Nanobody mutations at the helix and C-terminal tail of a Sutterella DUF4878 protein

A glycine one residue from the C terminus marks this site on the target, a DUF4878 domain-containing protein from Sutterella. Having no side chain, it leaves its backbone open to hydrogen bonding, next to a helix bearing both charged and hydrophobic residues.

Target sequence: MINRRRFIQASALLIAGTSTLALTGCGSPKTPEDVACAFVRALYRGDAAEATKFFHVPADAKGAEVKIAEAKISESAAQAKDSASKQGGLRDVSIMEPVAKEAIEAGKCRARVKVAFGNGSSKVETAQLIKTEKGWLVTFGL

Starting nanobody: DVQLQESGGGLVQAGGSLRLSCAASGSLRNFLMVGWWRQAPGKEREFVARIALGVPAVLADSVKGRFTISIDSAENTLALQMNRLKPEDTAVYYCFAYGVEKYWGQGTQVTVSS

A model of the two together, with the target as the first chain:
């Protein structure tokens, strides 16, 4: 008797696993992978305000430093949107590989994000992230 | 984790020029901003210049027109070109990077003689 429980468990596990990951965009991103993808997606849509929600600005940042952060995100979003427009539009944003467990435990990581365009081309963006009291956020200069 | 190393300091006569460089252990474009501060003997550390990619550079009024700040992305170095130096420019010059935290280099001495 070939193990029918093994076959059923494998099928259910695969469906549940993929469905759960596909639905992470329905709520606030929690993992560093989800935050990185949400940030990069916002940039490639040209949505600087949305991208800023995923970005860490230290509590001791002064008004001028906050303005520099906003300007860099705004410029990055404008450039990313323009790049996507020239390549048939943004098609998909996904993680290249899971972040290493050791980096997650250390509270500092890099996430490689694949950006796919409508013309079939793609590129890889690297996001730097830090774990904060508010969860994972993209940051400058790790 | 972030390491900053200055070079290019030294002794120069008034009216002369020096070029400071700062090498960083990470890509300079990944910082919020980078720049230079200085501290003269008996004084507080003071702002000299800052730059961020995609944002115009800002220099202190006391050095405007004499100093230029730049990033060489290919070499991953921050530079401060200091022209028409005055004795009042004598100080320890610190490379500064604002990333997840504020990071400082060890400093390089600039001495401008009369």
């Amino acid at each position: 008797m070939i193990n029918r429980r093994r076959f059923i468990q494998a099928s259910a596990l695969l469906i549940a696993g993929t469905s759960t990951l596909a639905l992470t965009g329905c709520g606030s991103p929690k993992t560093p992978e989800d935050v990185a993808c949400a940030f990069v997606r916002a940039l490639y849509r040209g949505d600087a305000a949305e991208a800023t929600k995923f970005f860490h600005v230290p509590a001791d940042a002064k008004g001028a430093e906050v303005k520099i952060a906003e300007a860099k995100i705004s410029e990055s979003a404008a450039q990313a949107k323009d790049s996507a427009s020239k390549q048939g539009g943004l098609r998909d944003v996904s993680i290249m590989e899971p972040v290493a467990k050791e980096a997650i435990e250390a509270g500092k990581c890099r996430a490689r994000v694949k950006v796919a365009f409508g013309n079939g081309s793609s590129k890889v963006e690297t996001a730097q992230l830090i774990k904060t009291e508010k969860g994972w956020l993209v940051t400058f200069g790790l | 984790d972030v390491q900053l190393q200055e070079s290019g300091g030294g002794l120069v006569q008034a009216g002369g020029s020096l070029r400071l460089s700062c090498a960083a252990s990470g890509s300079l474009r990944n910082f919020l901003m980078v720049g230079w501060w200085r501290q003269a003997p008996g004084k507080e550390r003071e702002f000299v210049a800052r730059i961020a990619l995609g944002v115009p550079a800002v220099l202190a009024d006391s050095v405007k027109g004499r100093f230029t700040i730049s990033i060489d992305s290919a070499e991953n170095t921050l530079a401060l070109q200091m022209n028409r130096l005055k004795p009042e420019d004598t100080a320890v010059y610190y490379c500064f990077a604002y990333g997840v935290e504020k990071y400082w280099g060890q400093g390089t001495q600039v001495t401008v003689s009369s």

All structures and outcomes here are computed, with each mutation's effect inferred from a modelled complex and never measured. Numbering is sequential along each chain and follows no antibody scheme. Each variant is made from and compared with the parent, the best design so far. Mutated residues always belong to the nanobody.

Initially, CDR1 spans the target's helix and tail, and R50 of CDR2 rests on target I68. In CDR3, Y98 lies against target P58, A61 and E65, while V100 pairs its backbone with the tail.

1. N30G and G99S alter a CDR1 residue that shares a backbone hydrogen bond with target G141 and a CDR3 glycine that grazes target P58, F140 and G141. The pair is predicted to diminish binding. The variant cannot be placed reliably; added flexibility at 30 or crowding at 99 could be responsible.

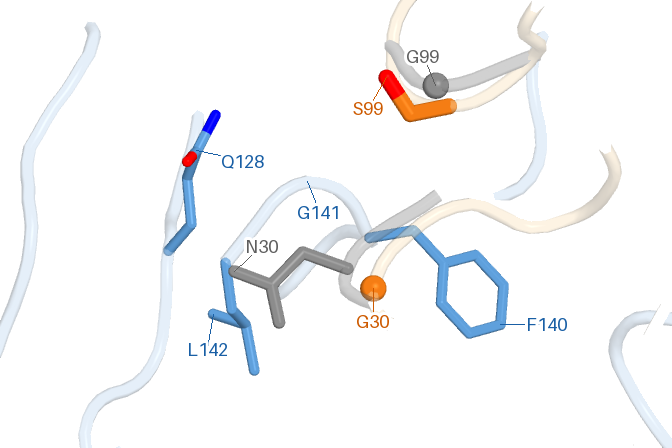
N30G and G99S near target Q128, F140 and G141, with old side chains gray, new ones orange and target residues blue. The close-ups each come from a single predicted structure, whose polar contacts are dashed; the text goes by what most predictions agree on, which may be fewer bonds.

2. G99T adds a branched side chain beside the target's tail, and K102Y replaces a lysine in faint contact with target D60 and E65. Predicted binding falls sharply. No dependable complex emerges, perhaps because threonine lacks room or because a positive charge near two acids is gone.

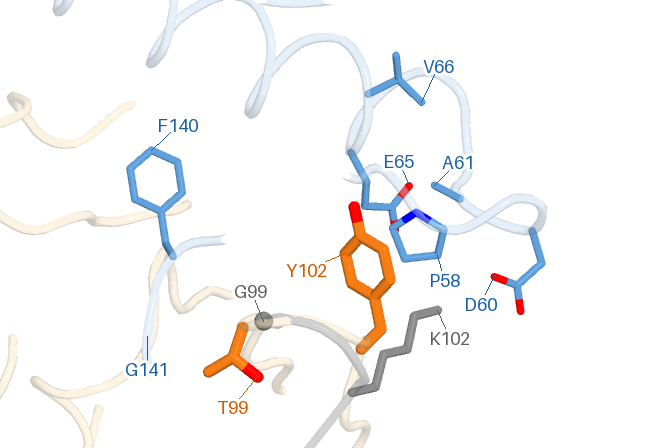
G99T and K102Y near target P58, D60, E65 and F140.

3. In CDR2, L53E and G54A replace residues that only brush target K72 and E75, respectively. Together they are predicted to boost binding, and this variant becomes the parent. E53 forms a salt bridge with target K72, while A54 nestles against target A71, K72 and E75. Charge pairing and a methyl group fitted to the helix may both help.

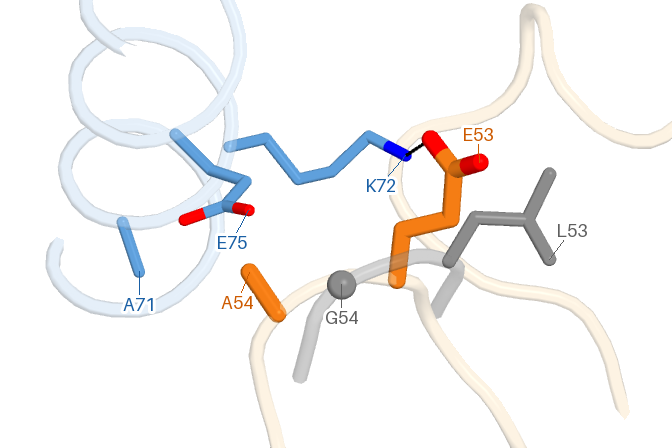
L53E and G54A beside target A71, K72 and E75.

4. R29D, L32Y and K102V are combined. R29 and K102 lightly touch target K72 and D60, respectively, whereas L32 sits among target E65, I68, A69 and F140. The model predicts greatly diminished binding and settles on no clear arrangement. Tyrosine may be too large for the leucine's niche, although two positive charges also disappear.

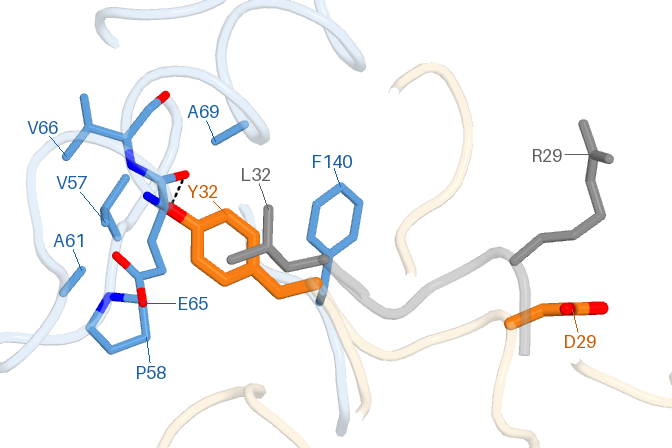
L32Y and R29D, with target P58, E65, A69 and F140.

5. M33Y replaces a methionine lying against target E65, and E101D shortens an acid with no consistent partner. A predicted boost in binding carries both forward. Y33 keeps the packing and adds a hydrogen bond to target E65, a plausible source of the gain, while D101 remains unpaired. The backbone of A54 now bonds to target E75, and E53 loses its salt bridge.

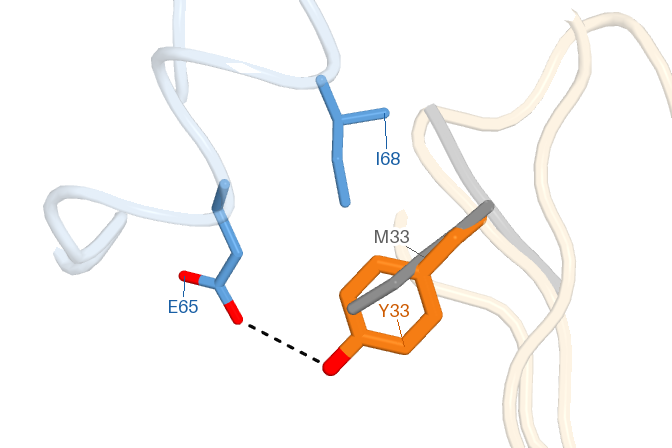
M33Y beside target E65 and I68.

6. N30G is paired with A54G, which removes the methyl group resting on target A71, K72 and E75. Binding is predicted to diminish. G30 retains the backbone bond to target G141, but G54 has no lasting contact, making lost helix packing the likelier explanation.

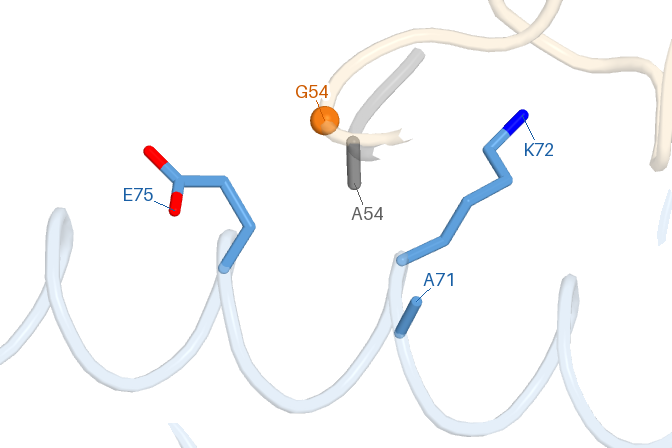
A54G beside target A71, K72 and E75.

7. G99W enlarges the glycine beside the tail, and V100D replaces a valine that contacts target I130, T139 and L142 and bonds to the G141 backbone. A large loss of binding is predicted. W99 lies along target T139 to G141 and hydrogen-bonds to the F140 backbone, and D100 forms a salt bridge with target K108. These gains apparently cannot offset losing the valine's hydrophobic fit and backbone bond, along with the salt bridge between K102 and target D60.

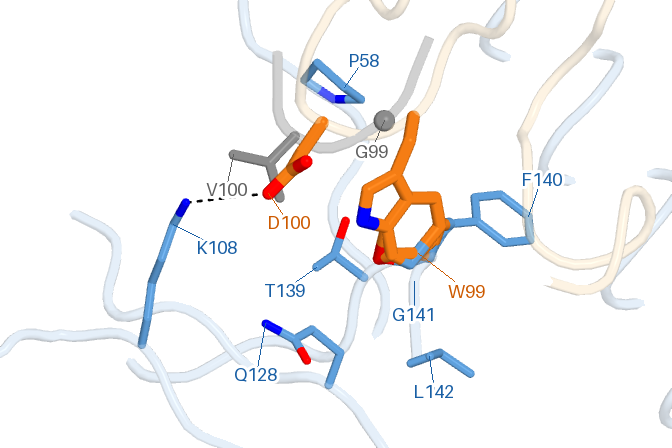
G99W and V100D near target K108, T139, F140, G141 and L142.

8. R29E reverses the charge of a residue whose backbone bonds to target K72, while G99M puts a long side chain beside the tail. The variant is predicted to diminish binding severely. Its placement is uncertain, so crowding at 99 cannot be separated from the charge reversal.

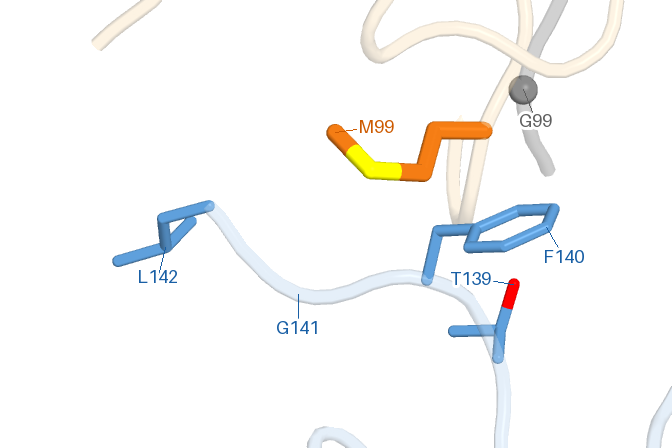
G99M beside target T139 to L142.

9. F31N and Y33L remove two CDR1 rings, the first resting on target G141 and the second packing against and bonding to target E65. Modelled binding drops steeply. N31 preserves the backbone bond to target K72 but loses the G141 packing, and L33 merely skims target E65 and I68. The smaller side chains probably leave both surfaces poorly covered.

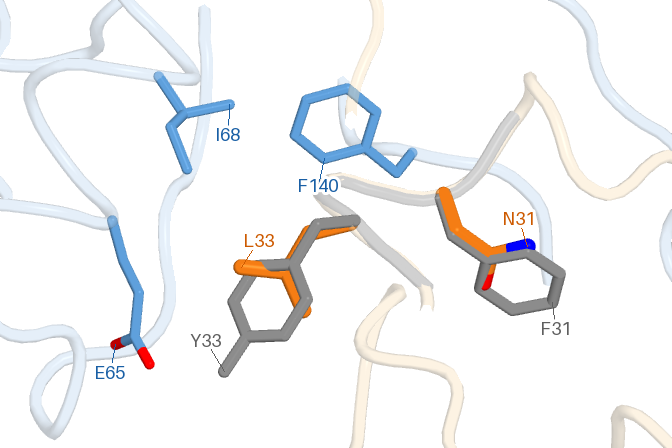
F31N and Y33L near target E65, I68 and F140, with the old binder laid onto the new pose.

10. L32I reshapes the residue among target E65, I68, A69 and F140, and E53T replaces a glutamate that now simply leans on target K72. The two are predicted to boost binding and enter the parent. I32 contacts target P58, I68 and F140, T53 hydrogen-bonds to target K72, and Y98 gains packing against target A61. A short hydroxyl side chain may suit the lysine better than a glutamate without its salt bridge.

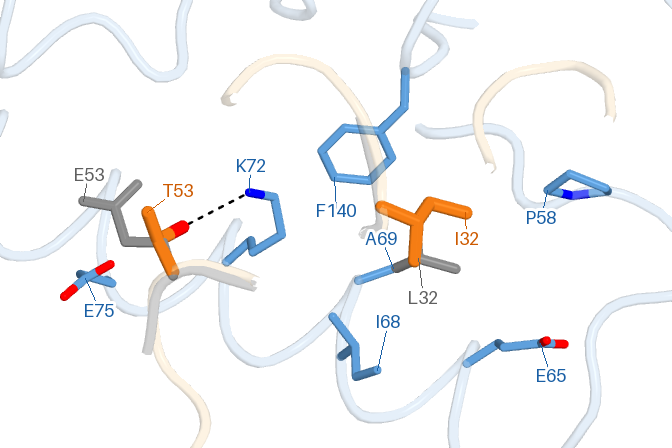
L32I and E53T near target P58, I68, K72 and F140, with the old binder laid onto the new pose.

11. N30G, at the backbone link to target G141, accompanies T53P, which removes the hydroxyl bonded to target K72. The prediction is a marked decline in binding. G30 keeps its link, but P53 hardly reaches target K72, and A54 also loses contact with that lysine. Proline may bend CDR2 away from the helix.

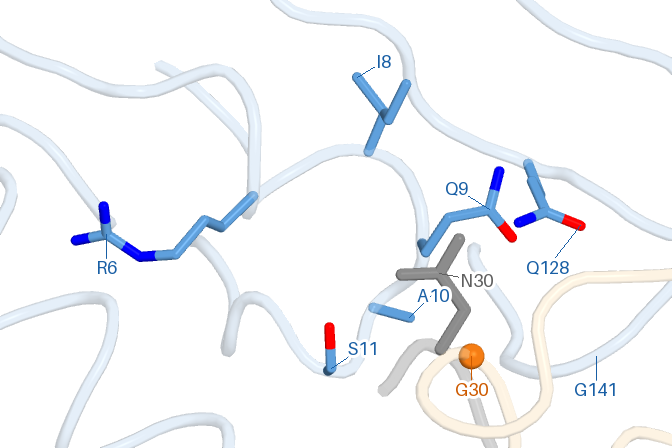
N30G with target Q128, G141 and N-terminal residues including Q9 and A10.

12. F31W enlarges the ring on target G141. Y98H replaces a tyrosine that touches target P58, A61 and E65 and hydrogen-bonds to D60 and the A61 backbone. Binding is expected to diminish greatly. W31 reproduces the old contacts, whereas H98 keeps only target E65, suggesting that histidine is too short to reach the loop.

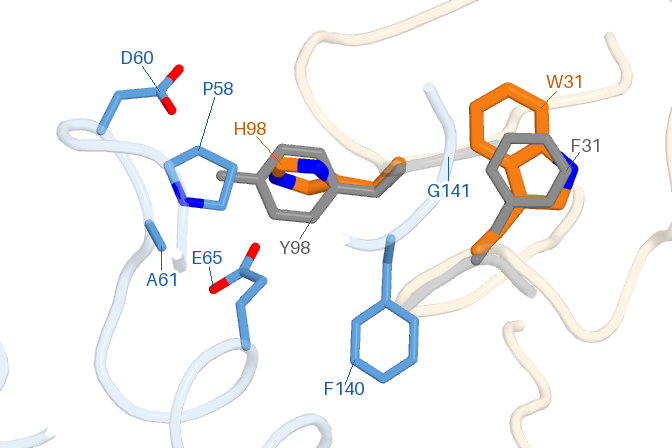
F31W and Y98H near target P58, D60, A61, E65 and G141.

13. Y98H, G99I and Y103F together alter the tyrosine bonded to the target's D60 loop, the glycine beside the tail, and a tyrosine bonded to the target G141 backbone. Predicted binding is far weaker. No trustworthy complex results; lost hydroxyl groups and added bulk at 99 are both possible causes.

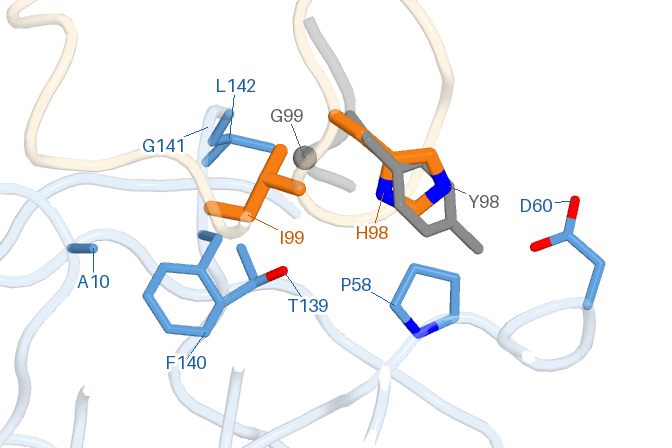
Y98H and G99I near target P58, D60, F140 and G141, with the variant laid onto the earlier design's pose.

14. A52V enlarges an alanine that grazes target I68, and T53S trims the threonine bonded to target K72. These are predicted to diminish binding substantially. V52 presses against target I68 and K72, but S53 loses the hydrogen bond and A54 loses its packing against target A71, K72 and E75. The valine may prop the loop off the helix.

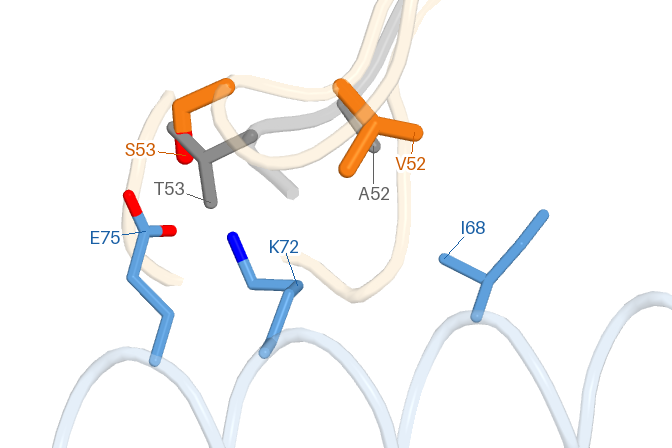
A52V and T53S beside target I68, K72 and E75.

15. I32L restores leucine where isoleucine contacts target P58, I68 and F140. It comes with A57P, at a position without stable contacts, and Y103K, which removes a hydrogen bond to the target G141 backbone. The model predicts a boost in binding, and all three are retained. L32 regains target E65 and A69 and bonds through its backbone to K72, while N30 engages target Q128. R29 and T53 lose their bonds to target K72. CDR1 may be better seated, though P57 and K103, neither in steady contact, could act indirectly.

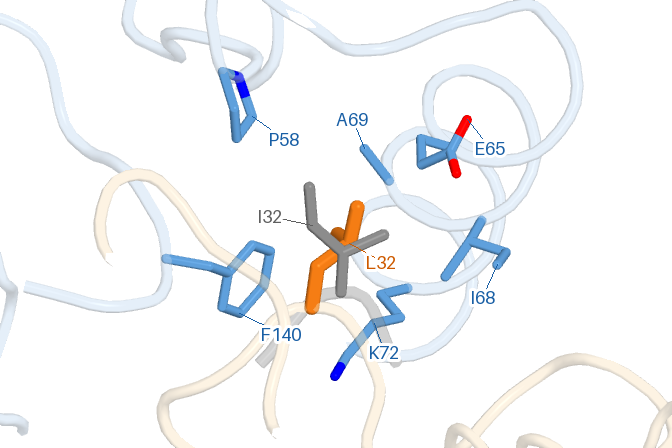
I32L among target P58, E65, I68, A69, K72 and F140.

16. L32P replaces the leucine between the target's helix and F140, and K102L removes the salt bridge to target D60. Computed binding diminishes drastically. The variant has no well-defined position, plausibly because proline distorts CDR1 and leucine cannot pair with an acid.

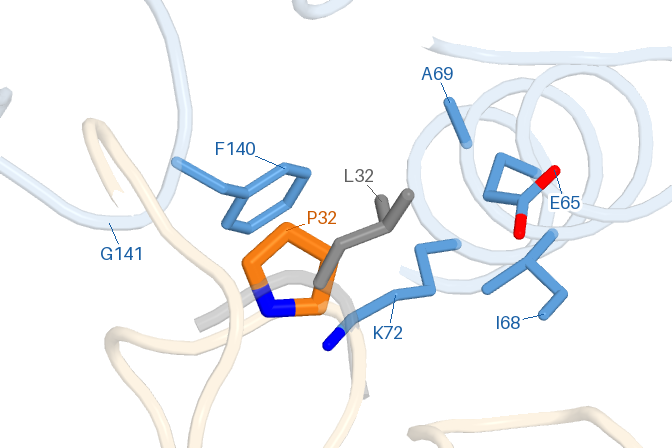
L32P near target I68, A69, K72 and F140, with the variant laid onto the earlier design's pose.

17. R29L and G99S change two lightly engaged residues, the first near target K72 and F140 and the second near target P58, F140 and G141. A heavy loss of binding is predicted. L29 remains peripheral, and S99 lies against the tail and bonds to the target G141 backbone. However, N30 loses target Q128 and F31 loses G141, so even serine may displace CDR1 from the tail.

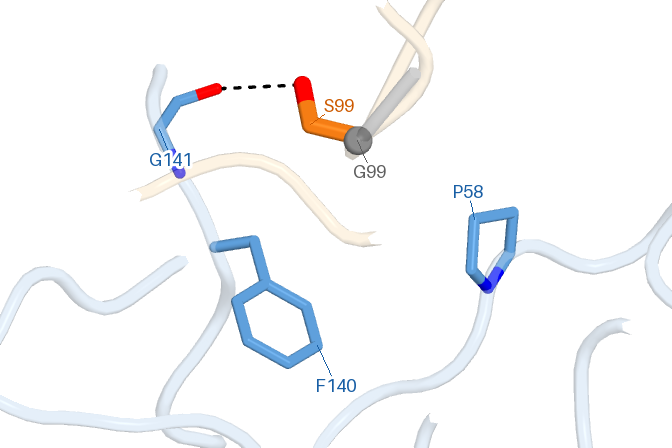
G99S beside target P58, F140 and G141.

18. Y33P and Y98M replace the two tyrosines against target E65, of which Y98 also bonds to target D60 and the A61 backbone. The combination is predicted to diminish binding strongly. No credible complex is obtained, consistent with the loss of two rings and the hydrogen bonds to the loop.

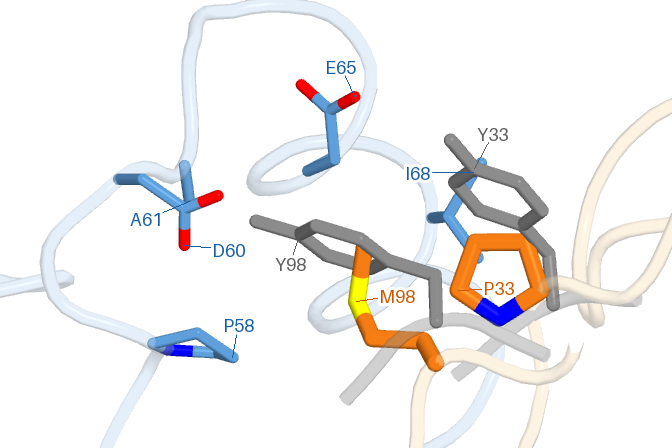
Y33P and Y98M near target P58, D60, A61, E65 and I68, with the variant laid onto the earlier design's pose.

The best design overall is variant 15, which carries M33Y, L53T, G54A, A57P, E101D and Y103K. Its interface is modelled with confidence, and it is predicted to bind far better than the starting nanobody.

Final nanobody: DVQLQESGGGLVQAGGSLRLSCAASGSLRNFLYVGWWRQAPGKEREFVARIATAVPPVLADSVKGRFTISIDSAENTLALQMNRLKPEDTAVYYCFAYGVDKKWGQGTQVTVSS

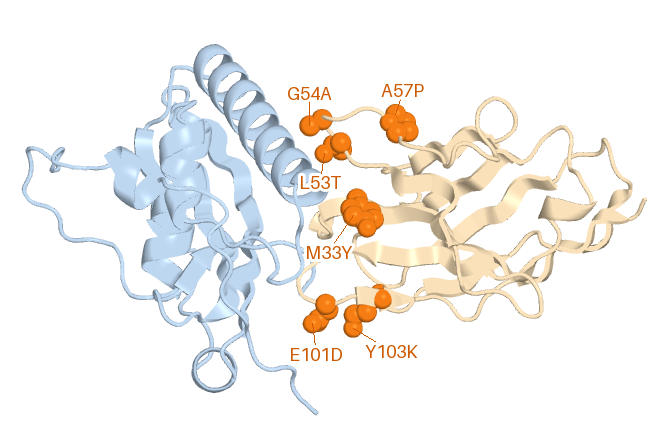
The whole final complex, with the target pale blue, the binder pale orange and side chains that differ from the start as orange spheres.

Because mutations always came in groups, the preferences at individual positions remain inferences. Along the target's helix, the predictions favor an aliphatic residue at nanobody position 32, leucine or isoleucine, reaching target I68 and F140. They also favor tyrosine at 33 against target E65 and alanine at 54 against target A71, K72 and E75. Alanine at 52 and threonine at 53 appear compatible with that fit.

At the target's tail, the predictions favor N30 near target Q128 and G141, an aromatic ring at 31, glycine at 99, and V100 against target I130, T139 and L142. Around these contacts, nanobody Y98 hydrogen-bonds to the target's D60 loop, K102 pairs with target D60, and D101 pairs with target K108 while bonding to the G141 backbone.

The predictions disfavor any tested side chain at 99, glycine at 30, replacement of Y98 or R29, proline at 32, 33 or 53, and a charge at 100. New contacts seem to count for little when they cost the existing fit against helix and tail.